# Residue replacements in a minibinder against a SpoIIAA-like protein

The starting design is a 77-residue helical minibinder that rests its second and third helices on the target, a SpoIIAA-like protein from Cytophagales.

Target sequence: MEAYKSTFQTIRVYEDLKLLAKEWTTDTEYMSEQKFKEEVEKIAEVAEKYKVEKFHDNTTNFLFPISPELQTWVNESIFTRFIGAGLRKYALIVSKEMIAQLSIEQTMEEDNASSFQVKYFDSPEKASEWLQS

Starting binder sequence: MKVKLTKEQKELLKEIEELLDQIPNGKEEFDEVILKKAYKIIKKLGKGLTKKDKKEVIYYIAVKLREARRERRARLR

All structures are computed rather than measured, and every change in binding is a model's prediction.

Binder helix 2 lays Leu35, Tyr39 and Ile42 over the target's Ile99 and Leu102, while binder Lys43 pairs with target Glu105. Helix 3 crosses the target's Leu102, Gln106 and Pro65–Pro68 segment, and its arginines reach the target's Glu29 and Tyr30. All replacements are made in the binder.

## 1. Ala38 to Glu and Arg70 to Lys

Ala38 in helix 2 grazes target Ile99, and Arg70 in helix 3 hydrogen-bonds to the backbone of target Glu29. Benchmarked against the starting design, this variant ranks far lower for predicted binding.

Glu38 lies against target Met98, and Lys70 meets target Tyr30 without the backbone bond. A carboxylate beside a nonpolar patch may be costly, as may the lost bond.

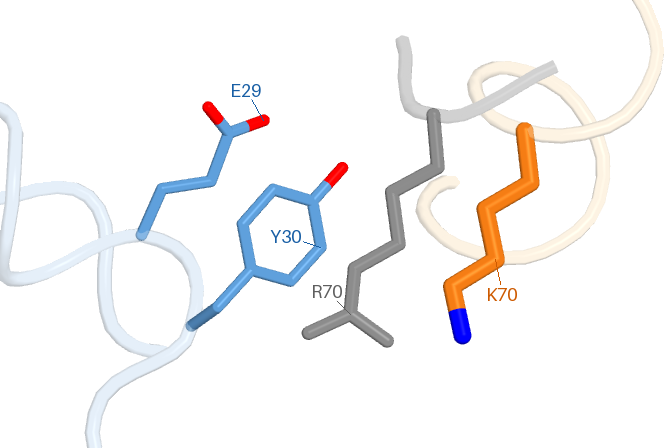
Arg70 to Lys near target Glu29 and Tyr30, with the old side chain in gray, the new one in orange and target residues in blue. Only one of the repeated predictions is pictured each time, with dashes for its possible hydrogen bonds; the text counts only contacts that most of the models share.

## 2. Ile58 to Pro and Ile61 to Ser

In helix 3, Ile58 rests on target Leu102 and Gln106, and Ile61 brushes target Ile99. The predicted effect of these replacements on binding is detrimental.

Pro58 keeps only marginal contact, Ser61 has no steady partner, and the binder shifts, drawing its Ala62 and Val63 off target Pro65. Proline lacks the amide hydrogen a helix needs, so distortion may compound the loss of nonpolar surface.

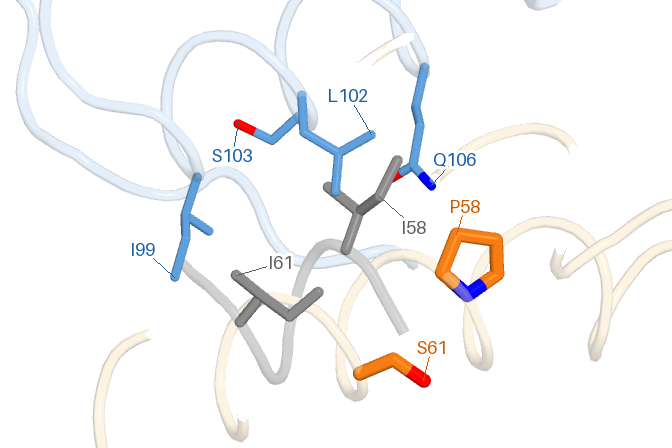
Ile58 to Pro and Ile61 to Ser, with target Ile99, Leu102, Ser103 and Gln106.

## 3. Val63 to Leu and Arg66 to Phe

Both helix 3 residues touch target Pro65, and Arg66 also lies against target Glu29. With the two replaced, predicted affinity worsens.

The new side chains keep those partners, but binder Ala62 leaves target Pro65. Extra bulk may hold the helix off the loop, and phenylalanine offers the acidic Glu29 no positive charge.

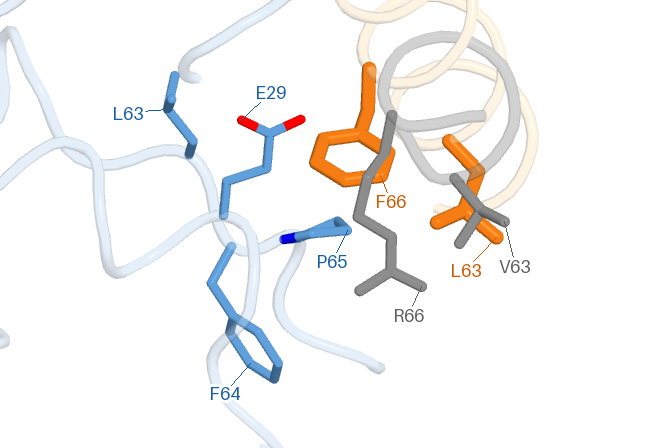
Arg66 to Phe and Val63 to Leu, with the target's Glu29, Leu63, Phe64 and Pro65.

## 4. Lys36 to Ile and Tyr39 to Ala

In helix 2, Lys36 has no steady partner, while Tyr39 covers target Leu102. These replacements, when placed in the starting design, shift predicted binding very unfavorably.

Neither new residue holds a target contact, and binder Val63 and Arg66 lose their respective contacts with target Pro65 and Glu29. Removing the ring from Leu102 is the likelier cause, although it is not tested alone.

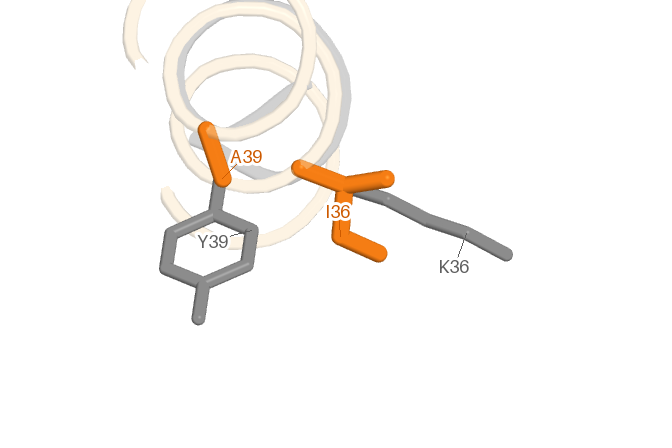
Tyr39 to Ala and Lys36 to Ile, with the old binder laid onto the new pose and no target residue near enough to draw.

## 5. Lys43 to Met and Arg66 to Glu

Lys43 forms a salt bridge with target Glu105, and Arg66 spans target Glu29 and Pro65. When methionine and glutamate are introduced, the modelled complex is much weaker.

Met43 trades the salt bridge for contact with target Leu102, and Glu66 only skims the arginine's partners. Both changes remove positive charge facing an acidic surface, and Glu66 probably repels target Glu29.

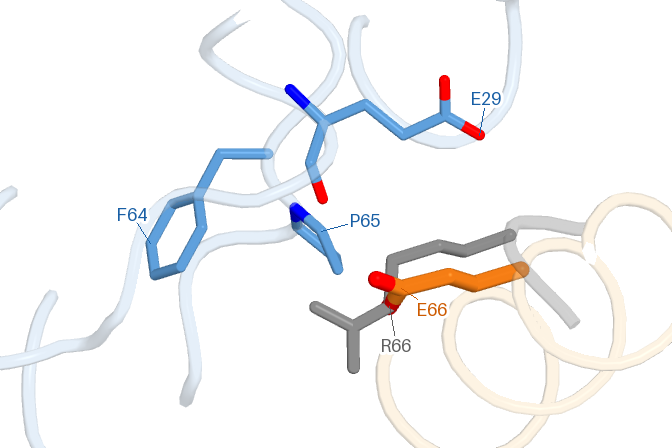
Arg66 to Glu, with target Glu29, Phe64 and Pro65.

## 6. Gln9 to Glu and Leu35 to Gly

Gln9 in helix 1 has no steady target contact, whereas Leu35 in helix 2 sits on target Ile99. Compared with the starting design, this variant ranks higher for predicted binding and becomes the best design so far.

Glu9 likewise has no partner, Gly35 hardly reaches target Ile99, and binder Lys51 loses its hydrogen bond to the backbone of target Glu109. The contacts do not explain the gain, though removing bulk might let helix 2 settle differently.

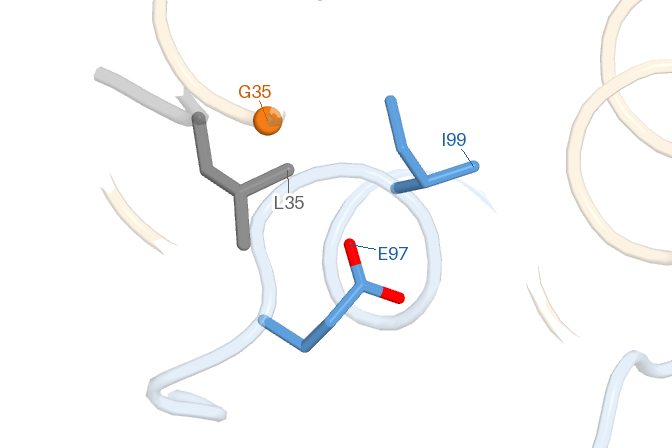
Leu35 to Gly, with target Glu97 and Ile99.

## 7. Ala38 to Met and Arg73 to Trp

Ala38 still grazes target Ile99, while Arg73 in helix 3 lies on target Tyr30 and hydrogen-bonds to it. The computed effect on binding is strongly detrimental relative to the best design so far.

Met38 settles against target Ile99, but Trp73 finds no steady partner, and binder Arg70 loses its bond to the target's Glu29 backbone. This end of helix 3 may have lost an anchor. Alternatively, position 38 may have little room, since both larger residues tried there accompany large losses.

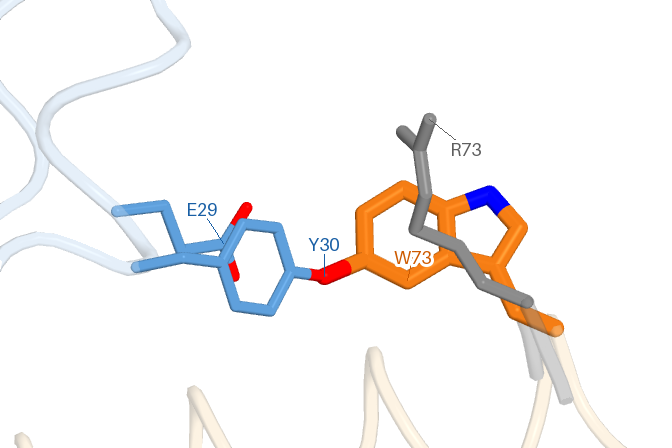
Arg73 to Trp, with target Glu29 and Tyr30.

## 8. Gln22 to Leu and Ile58 to Val

Gln22 in helix 1 has no steady partner, and Ile58 contacts target Leu102 and Gln106. Predicted affinity improves, and both replacements are carried forward.

Leu22 stays clear of the target, and Val58 retains both partners. Valine may fit more comfortably while preserving the packing that proline largely gave up. The contacts offer no clear explanation, however: some disappear, including a salt bridge from binder Arg69 to target Glu97.

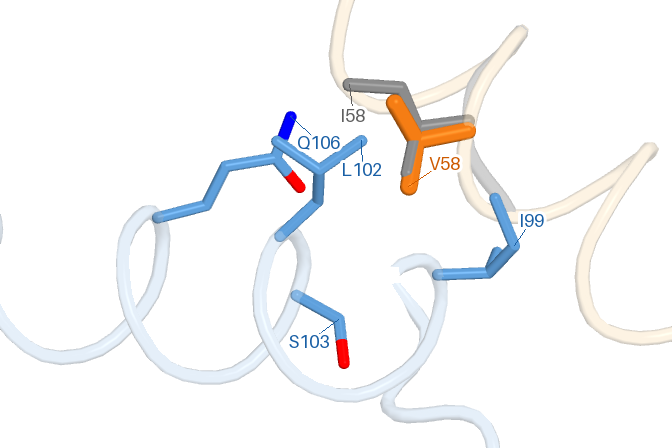
Ile58 to Val, with target Ile99, Leu102, Ser103 and Gln106.

## 9. Tyr39 to Glu and Leu65 to Val

Tyr39 now covers target Met98 and Leu102, and Leu65 in helix 3 touches target Glu97 and Ile99. Placed in the best design so far, these replacements move predicted binding sharply for the worse.

Glu39 has no steady contact, and Val65 reaches only target Ile99. As with alanine at position 39, losing the ring's cover of nonpolar target residues is a plausible cause.

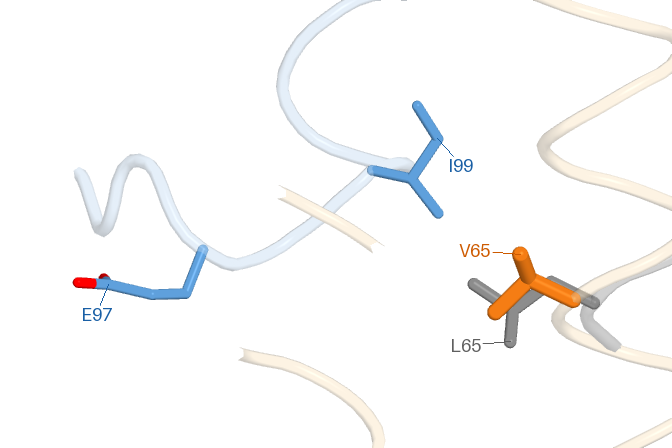
Leu65 to Val, with target Glu97 and Ile99.

## 10. Tyr39 to Gln and Arg66 to Leu

Tyr39 lies over target Met98 and Leu102, and Arg66 against target Glu29 and Pro65. When both are replaced, the complex is predicted to be far weaker.

Gln39 only brushes target Met98. Leu66 keeps the arginine's partners, but binder Arg69 loses a salt bridge to target Glu29. Together with the phenylalanine and glutamate variants, this suggests that position 66 needs charge or hydrogen bonding as well as packing.

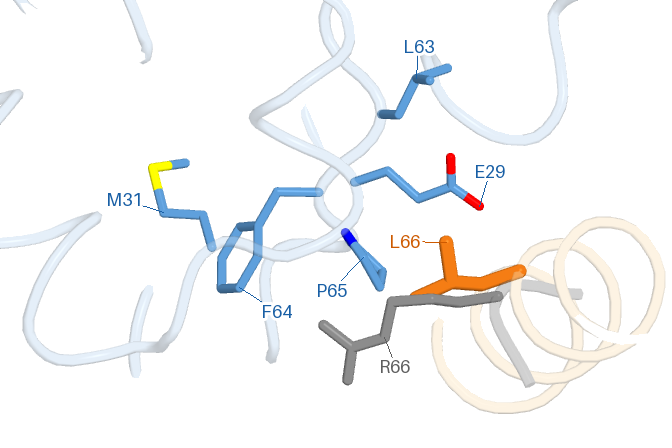
Arg66 to Leu, with target Glu29, Met31, Leu63, Phe64 and Pro65.

## 11. Asp31 to Ala and Lys36 to Leu

In helix 2, Asp31 has no steady partner, and Lys36 now touches target Met98. Against the best design so far, this variant ranks higher for predicted binding and takes its place.

Ala31 and Leu36 lightly touch target Glu97 and Met98, respectively. Binder Lys43 gains contact with target Leu102 and a salt bridge to target Glu105, and the backbone of binder Lys54 bonds to target Gln106. Meanwhile, binder Tyr39 leaves Leu102, and binder Leu65 loses its contacts. Removing an acid near target Glu97 may relieve repulsion and help the binder reseat.

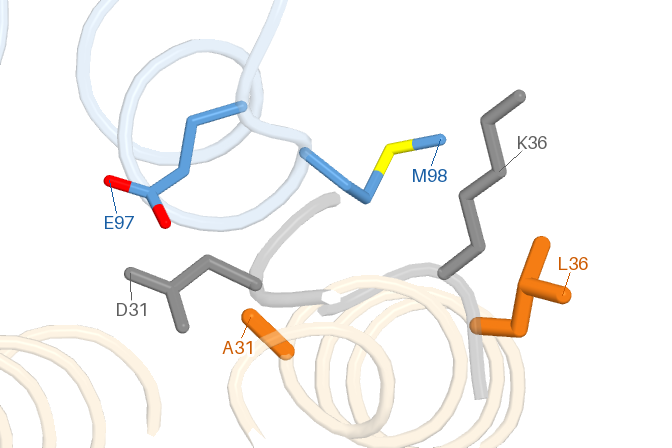
Lys36 to Leu and Asp31 to Ala, with target Glu97 and Met98.

## 12. Leu36 to Phe and Arg69 to Ala

Leu36 skims target Met98, and Arg69 in helix 3 again pairs with target Glu97. The effect of the replacements on modelled binding is severely detrimental.

Neither Phe36 nor Ala69 holds a contact, and binder Lys43 parts from target Leu102 and Glu105. Losing charge pairs on both helices probably contributes.

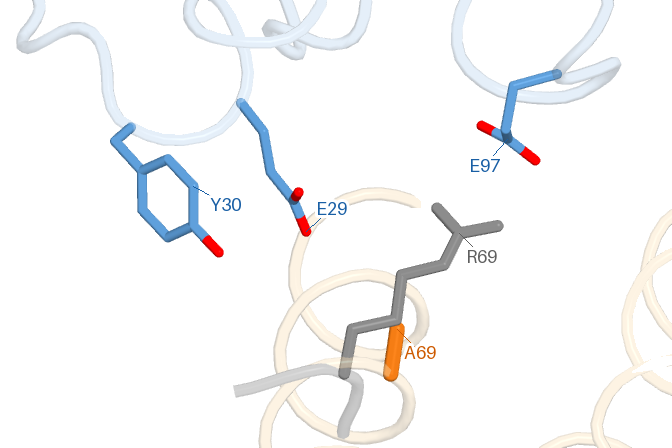
Arg69 to Ala, with target Glu29, Tyr30 and Glu97.

## 13. Tyr39 to Gly and Lys55 to Pro

Tyr39 rests on target Met98. Lys55 in helix 3 runs along target Pro68, Gln71 and Gln106 and pairs with target Glu110. With glycine and proline in their places, predicted affinity falls steeply.

Gly39 grazes target Ile99, Pro55 keeps only target Pro68 and Gln106, and the binder shifts. Both residues tend to destabilize helices, which may add to the cost of losing the ring and the salt bridge.

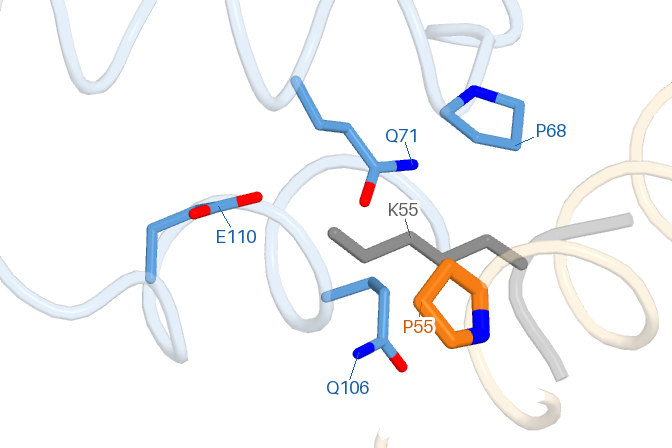
Lys55 to Pro, with target Pro68, Gln71, Gln106 and Glu110.

## 14. Ala31 to Ser and Tyr39 to Leu

Ala31 lightly touches target Glu97, and Tyr39 contacts target Met98. These replacements, when placed in the best design so far, shift expected binding very unfavorably.

Ser31 has no steady partner. Leu39 reaches both target Met98 and Leu102, but binder Lys43 loses target Leu102 and Glu105. Nonpolar contact at position 39 thus seems insufficient; tyrosine's shape or hydroxyl may matter, though serine could share the blame.

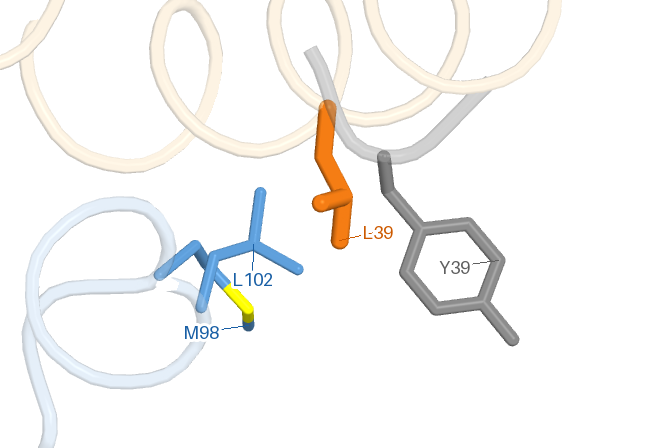
Tyr39 to Leu, with target Met98 and Leu102.

## 15. Lys43 to Leu and Arg69 to Phe

Lys43 lies on target Leu102 and pairs with target Glu105 and Glu109, while Arg69 pairs with target Glu97. When leucine and phenylalanine are introduced, the computed complex is much weaker.

Neither new residue keeps a steady contact. As in the earlier variants at these positions, uncharged side chains apparently cannot substitute for basic ones facing the target's glutamates.

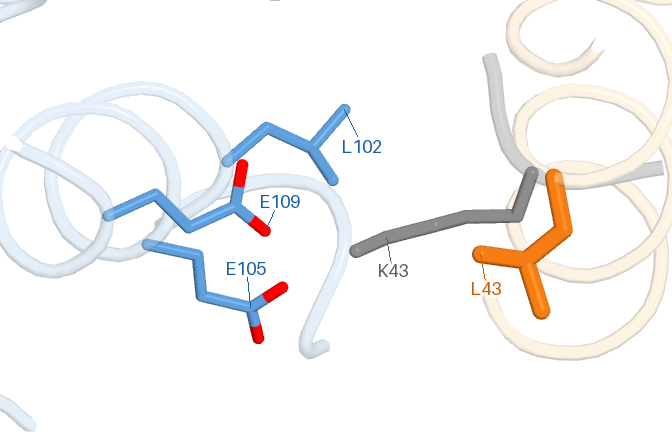
Lys43 to Leu, with target Leu102, Glu105 and Glu109.

## 16. Lys54 to Leu and Ile61 to Ala

In helix 3, Lys54 hydrogen-bonds through its backbone to target Gln106, and Ile61 sits against target Ile99. Benchmarked against the best design so far, this variant ranks far lower for predicted binding.

Leu54 and Ala61 only graze those partners, and binder Lys43 again loses target Glu105. As with serine, a small residue at position 61 may leave target Ile99 poorly covered.

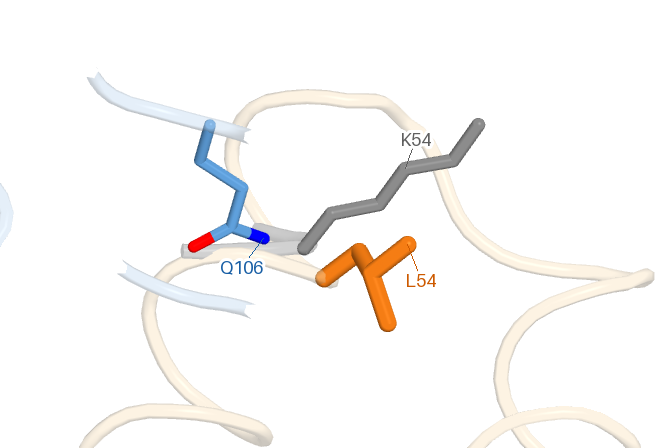
Lys54 to Leu, with target Gln106.

## The final design and what the target favors

Variant 11 is the best overall, with a confidently modelled interface and predicted binding far better than the start. It carries Glu9, Leu22, Ala31, Gly35, Leu36 and Val58.

Final binder sequence: MKVKLTKEEKELLKEIEELLDLIPNGKEEFAEVIGLKAYKIIKKLGKGLTKKDKKEVVYYIAVKLREARRERRARLR

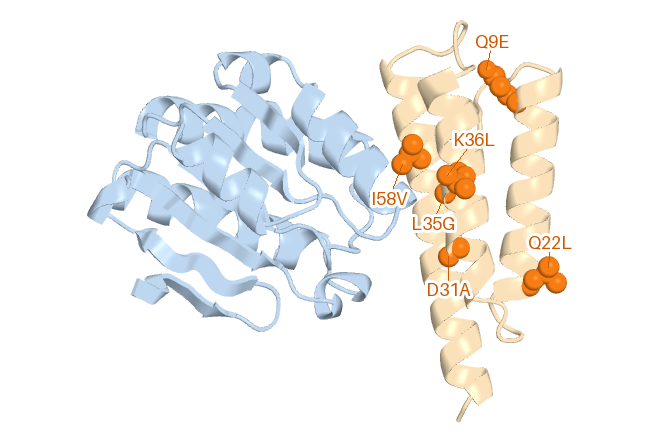
The final complex, with the target in pale blue, the binder in pale orange and side chains that differ from the start as orange spheres.

Because replacements come in pairs, preferences at single positions remain inferences. The predictions favor a nonpolar center: binder Val58 on target Leu102, Ser103 and Gln106, binder Ile61 on target Ile99, and binder Tyr59 and Ala62 along the target's Pro65–Pro68 segment. They also favor binder Tyr39 beside target Met98, as every variant replacing it fares far worse.

Around this center, the predictions favor long, basic side chains. Binder Lys43 pairs with target Glu105 and Glu109, Lys55 with target Glu110, and Arg69 with target Glu97, while binder Arg66, Arg70 and Arg73 engage the target's Glu29–Tyr30 region.

Small residues at binder positions 31, 35 and 38 suit the modelled interface. The changes to avoid, on these predictions, are proline in helix 3, a smaller residue at position 61, and nonpolar or acidic substitutes for the basic residues facing the target's glutamates.